The target was an HxlR-family transcriptional regulator from Streptomyces, modelled with this sequence: METDFDHEGNGRHEDHRERGAVGGCGRGSEVLPRGRAPRATLELIAGKWTMLALVALADGRALRFNELRRRLDGVTQKMLTQTLRALEREGLLTRTVFPTVPPRVEYRLTALGEEIAQLVTRIAEWSASRADQLCAARATFDRRAPHPRPLSA

Its site combined a largely polar helical face, including Phe65, Asn66, Gln77, Thr81 and Arg85, with two strands and the proline-rich loop between them, Pro99 to Pro103.

The starting design was a helical minibinder of 65 residues: MSPEEKAKEANRELMRIRREAPSKKAAYKAVEKRLQELVKELGDEAGEVFDMLDTRWEDALEAEQ

All structures and binding effects described here came from computation, not measurement. Each design was made from, and compared with, the best so far, called the template. Edited residues belong to the binder, and their contact partners to the target.

The first design combined Glu48Gln, Thr55Ser and Trp57Tyr in helix 3. Glu48 had touched Thr81 and formed a salt bridge with Arg85, Thr55 had hydrogen-bonded to Asn66, and Trp57 had covered Val101, Pro102 and Pro103. The variant was predicted to bind worse. It could not be placed reliably, but the lost charge or smaller ring may have contributed.

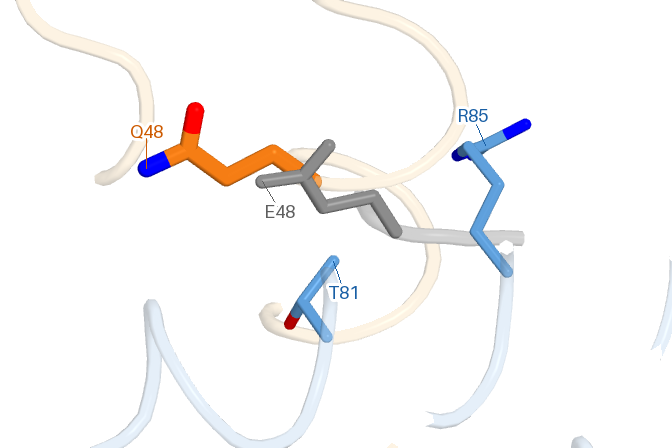
Glu48Gln near target Thr81 and Arg85, with the old side chain gray, the new one orange and target residues blue. The close-ups each come from a single predicted structure, whose polar contacts are dashed; only those that persist from model to model count as bonds in the text.

Glu48Met and Thr55Ser altered the same polar contacts, while Asp51Trp replaced a residue that lay against Phe65 and Val105 and hydrogen-bonded to Tyr107. Binding was expected to be weaker than the template's. The geometry was uncertain, though tryptophan cannot accept a hydrogen bond as aspartate does.

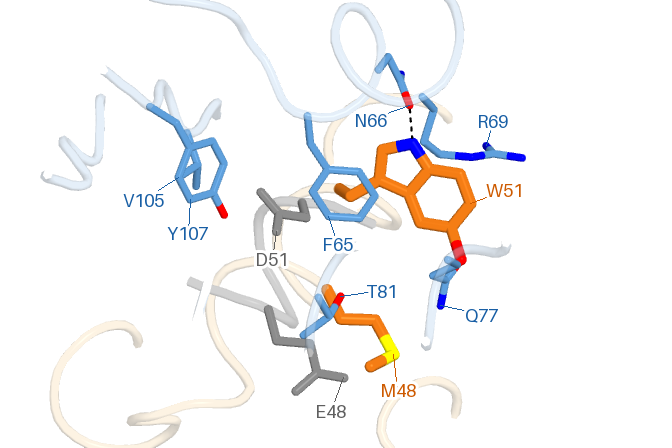
Asp51Trp and Glu48Met, with target residues including Phe65, Thr81 and Tyr107.

Glu45Ala, Asp54Asn and Leu61Phe followed in helix 3. Asp54 had paired with Arg64 and touched Pro103 and Arg104, Leu61 had grazed Pro102, and Glu45 had no steady partner. The computed effect was to reduce binding. No dependable structure emerged to explain why.

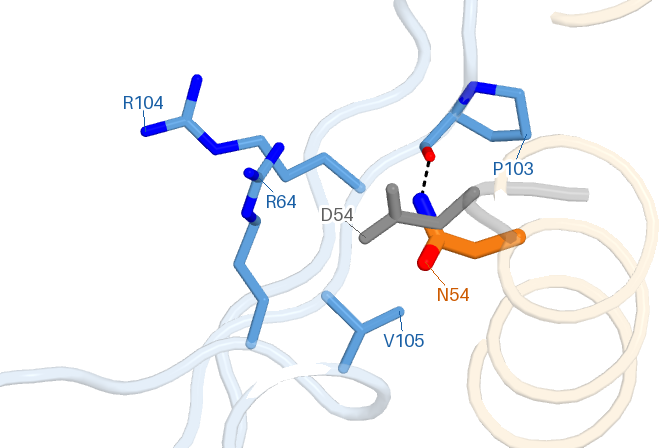
Asp54Asn, with target Arg64, Pro103, Arg104 and Val105.

Asp44Gln changed a loop residue that made a backbone hydrogen bond with Arg85, and Asp51Glu lengthened the acid bonded to Tyr107. The variant gained predicted affinity and became the template. Gln44 had no steady contact, whereas Glu51 kept the Tyr107 bond and added a hydrogen bond to Thr81 and a salt bridge with Arg95. Longer reach plausibly helped, although neither edit was tested alone.

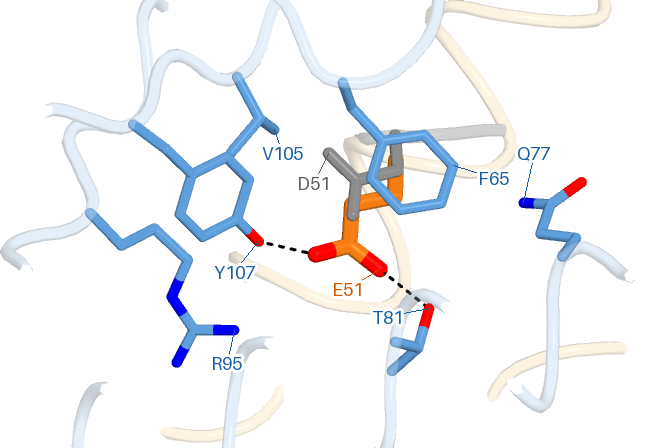
Asp51Glu, with target residues including Thr81, Arg95 and Tyr107.

Leu35Met and Val39Trp altered helix 2 residues resting on Pro99, and Glu51Phe replaced the partner of Thr81, Arg95 and Tyr107. Together they left the modelled hold far looser. Placement was uncertain, but phenylalanine cannot make glutamate's polar bonds, and tryptophan may have crowded the target's loop.

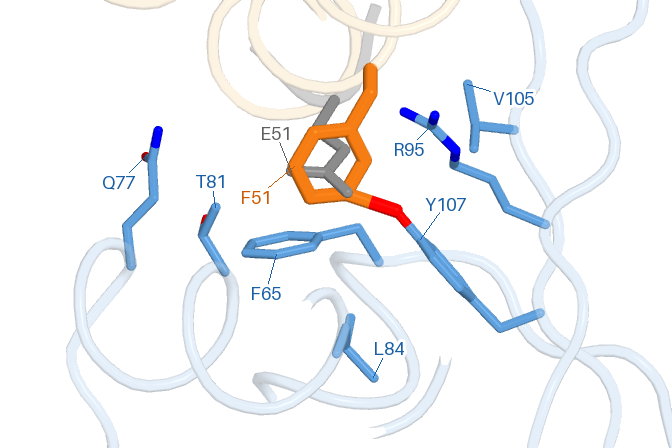
Glu51Phe, with target residues including Phe65, Arg95 and Tyr107.

Leu35Pro and Glu48Pro replaced residues that met Pro99 and Pro103, and Thr81 and Arg85, respectively. By prediction, the variant bound far less tightly than the template. No reliable complex resulted; proline lacks a backbone amide hydrogen and probably disturbed both helices.

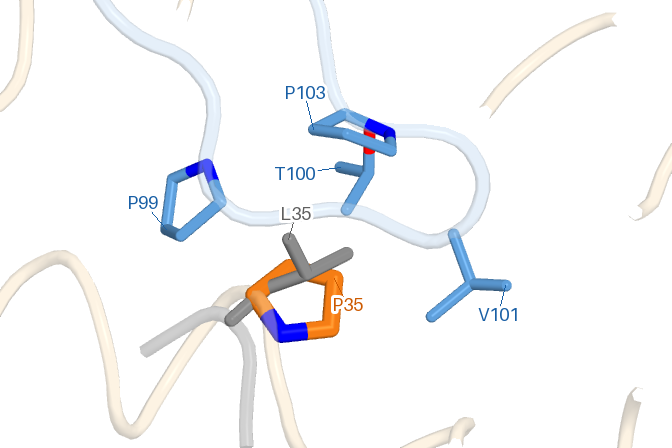
Leu35Pro, with target Pro99, Thr100, Val101 and Pro103.

Leu35Ile, Glu51Ala and Thr55Phe changed the residues touching Pro99, Tyr107 and Asn66, respectively. This design was computed to bind far worse. Its contacts could not be assigned, but the loss of hydrogen-bonding groups from helix 3 was one possible cause.

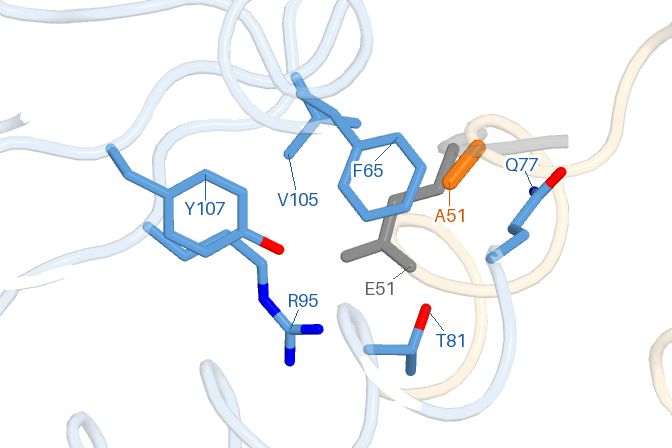
Glu51Ala, laid onto the template's pose, with target residues including Thr81, Arg95 and Tyr107.

Val31Lys altered a helix 2 contact with Val101, while Asp54Ser shortened a residue that paired with Arg64 and hydrogen-bonded to the Val105 backbone. Binding was expected to be stronger, and both edits were carried forward. Lys31 still lay against Val101, presumably through its hydrocarbon stem. Ser54 only brushed Pro103, Arg104 and Val105, and binder Glu58 lost its salt bridge with Arg70, so the contacts did not explain the gain.

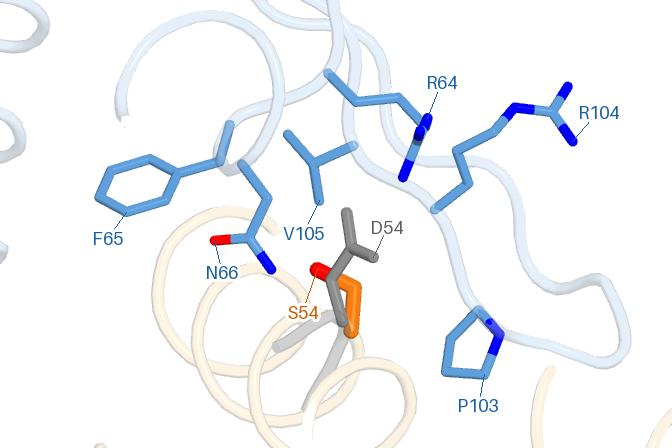
Asp54Ser, with target residues including Arg64, Pro103 and Val105.

Tyr28Val, Leu35Tyr and Thr55Leu came next. Tyr28, in helix 2, had rested on Val101 and Leu35 on Pro99 and Pro103, while Thr55 lightly touched the helical face. The predicted effect was a large reduction in binding. The pose was unresolved, but shrinking one side chain and enlarging another may have spoiled the fit around the target's loop.

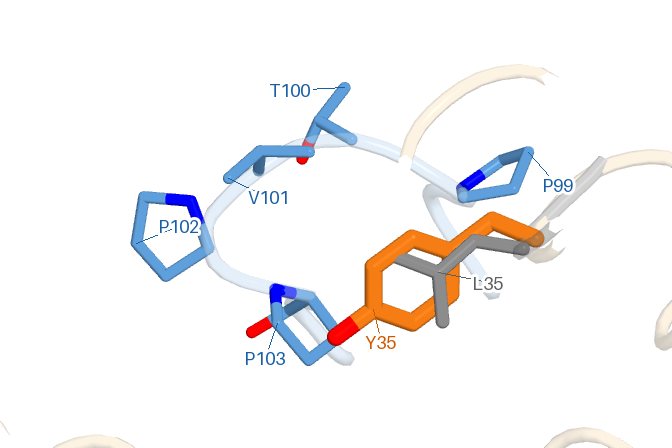
Leu35Tyr, laid onto the template's pose, with target Pro99 to Pro103.

Leu53Ile changed a helix 3 residue that grazed Pro103, and Glu58Asp shortened an acid bonded to Arg64 and Asn66. The variant roughly kept its predicted affinity, and the template stayed. Ile53 settled against Pro103, Asp58 kept Arg64 but lost Asn66, and binder Glu48 regained a salt bridge with Arg85. These changes may have cancelled out.

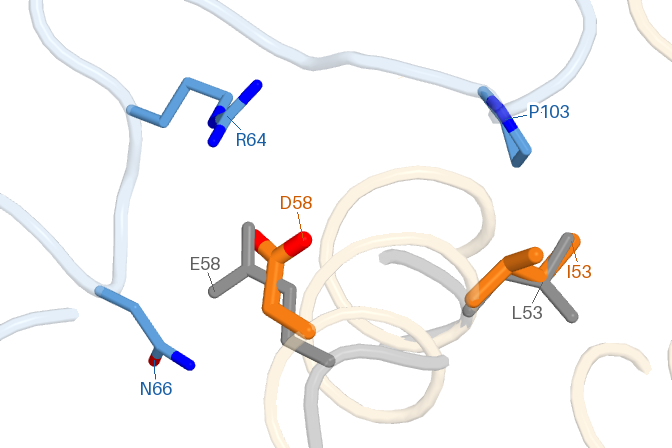
Glu58Asp and Leu53Ile, with target Arg64, Asn66 and Pro103.

Gln36Phe replaced a helix 2 contact with Pro99, while Ala46Phe and Gly47Gln enlarged helix 3 residues that skimmed Val97. The edits left the computed hold much looser. No trustworthy pose was found; there may have been too little room beside the target's strands.

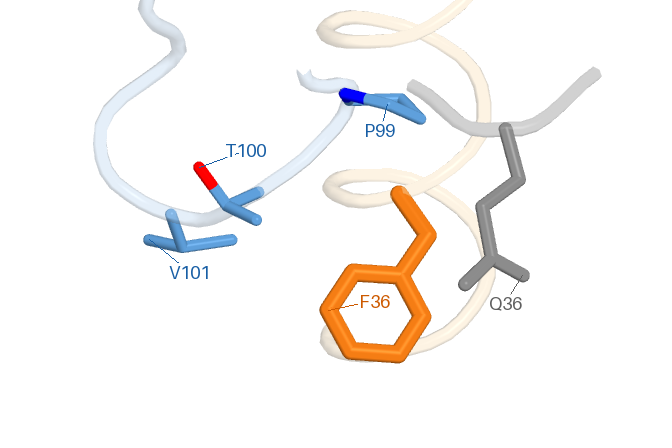
Gln36Phe, laid onto the template's pose, with target Pro99, Thr100 and Val101.

Leu35Val and Phe50Val shrank residues lying on Pro99 and Pro103, with Phe50 also covering Val97, and Glu48Trp replaced a light contact with Arg85 and Arg95. The variant was predicted to bind much less tightly. Its arrangement was uncertain, but valines would probably cover this nonpolar patch poorly.

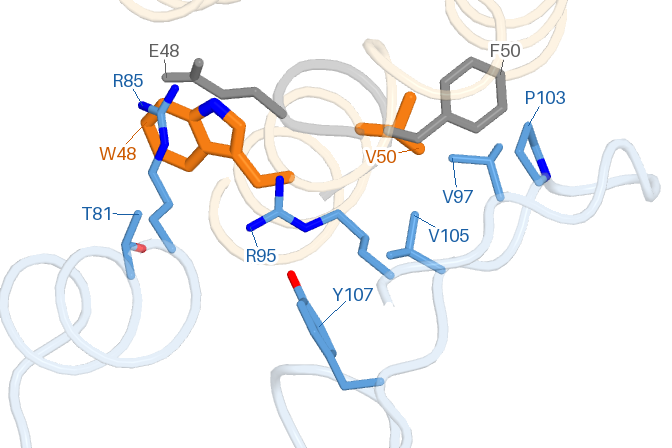
Phe50Val and Glu48Trp, with target residues including Arg85, Val97 and Pro103.

Lys31Phe, Trp57Leu and Glu58His were then combined. Lys31 had touched Val101, Trp57 had spanned Val101 to Pro103, and Glu58 had bonded to Arg64 and Asn66. In the model, the variant bound far worse. It had no well-defined pose, and losing the broad indole ring or the negative charge could have been responsible.

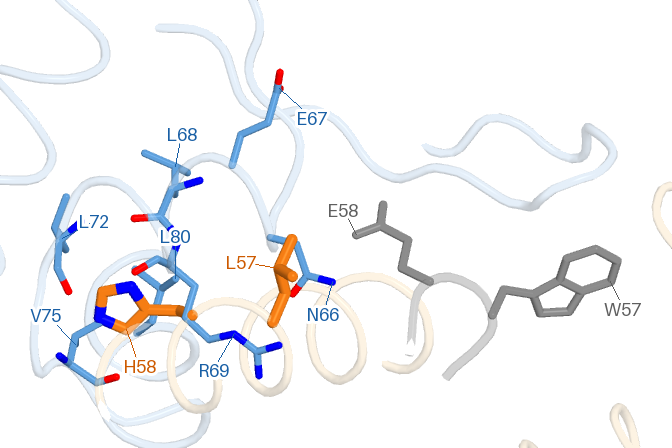
Trp57Leu and Glu58His, laid onto the template's pose, with target residues including Asn66 and Arg69.

Gly47Glu added a side chain where the binder skimmed the strands, and Glu51Ala removed an acid then bonded to Arg85 and Tyr107. Binding was expected to be far weaker. Glu47 touched Val97 but sat near the like charge of Glu88, and Ala51 scarcely reached the target. Repulsion and lost bonds probably outweighed new links from binder Glu48 to Arg85 and binder Ser54 to the Pro103 backbone.

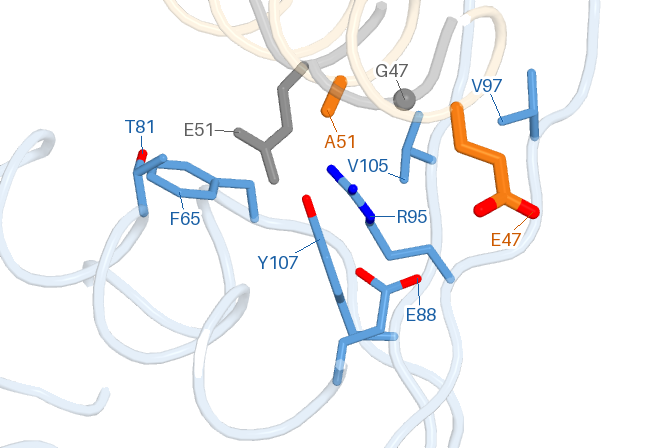
Glu51Ala and Gly47Glu, with target residues including Glu88, Val97 and Tyr107.

Gln36Lys, Gln44Asp and Asp59Glu followed. Gln36 had rested on Pro99, Gln44 had grazed Arg95, and Asp59, in helix 3, had brushed Asn66 and Arg69. The computed effect was to improve binding, and this design became the template. Lys36 stayed on Pro99, Asp44 lightly touched Arg85 and Arg95, and Glu59 had no steady partner. Elsewhere, binder Glu48 met Thr81 and binder Ser54 hydrogen-bonded to Asn66 and the Pro103 backbone, suggesting an indirect improvement in fit.

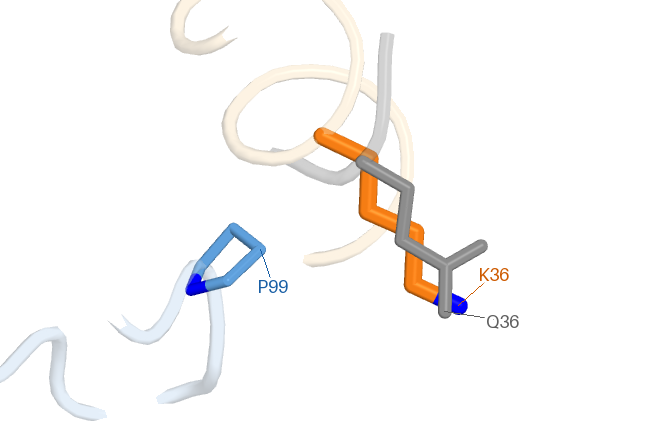
Gln36Lys, with target Pro99.

Asp44Glu, Phe50Leu and Glu51Ala changed, respectively, the light contact with those arginines, the ring over Val97, Pro99 and Pro103, and the acid bonded to Thr81 and Tyr107. The variant lost much of its predicted affinity. It could not be positioned reliably, but reduced nonpolar cover and missing hydrogen bonds were both plausible causes.

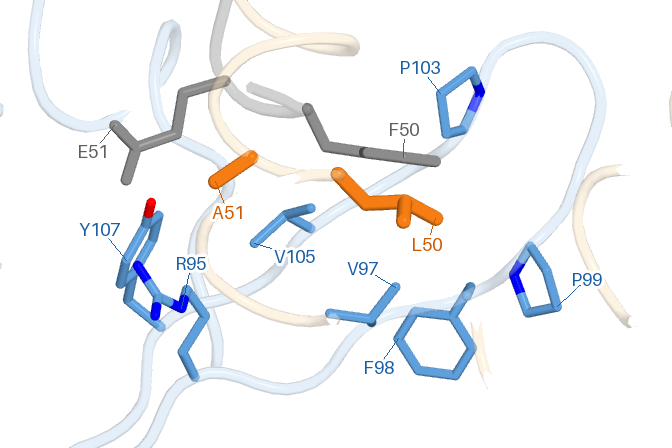
Glu51Ala and Phe50Leu, with target residues including Val97, Pro99 and Tyr107.

The best design overall carried Val31Lys, Gln36Lys, Asp51Glu, Asp54Ser and Asp59Glu. Its interface was modelled with confidence, and it was predicted to bind far better than the start: MSPEEKAKEANRELMRIRREAPSKKAAYKAKEKRLKELVKELGDEAGEVFEMLSTRWEEALEAEQ

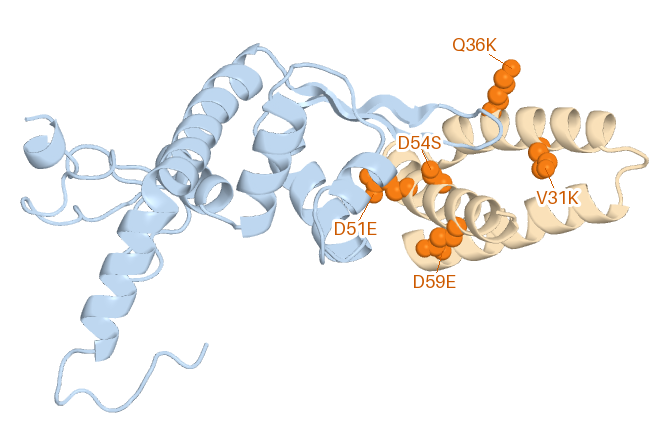
The final complex, with the target pale blue, the binder pale orange and side chains that differ from the start as orange spheres.

The predictions favored a binder that covered the target's proline-rich loop with nonpolar side chains: aromatic Tyr28, Phe50 and Trp57 and aliphatic Leu35 and Val39, with lysine accepted at 31 and 36. Beside that patch they favored polar binder residues: Glu51 reaching Thr81 and Tyr107, small hydroxyl-bearing Ser54 and Thr55 at Asn66, and acids at 48 and 58 near the target's arginines. Because edits always came in groups, these preferences remained inferences. The designs predicted to bind worse argued against alanine or aromatics at 51, smaller side chains at 50 and 57, bulk or negative charge at 47, and proline within the binding helices.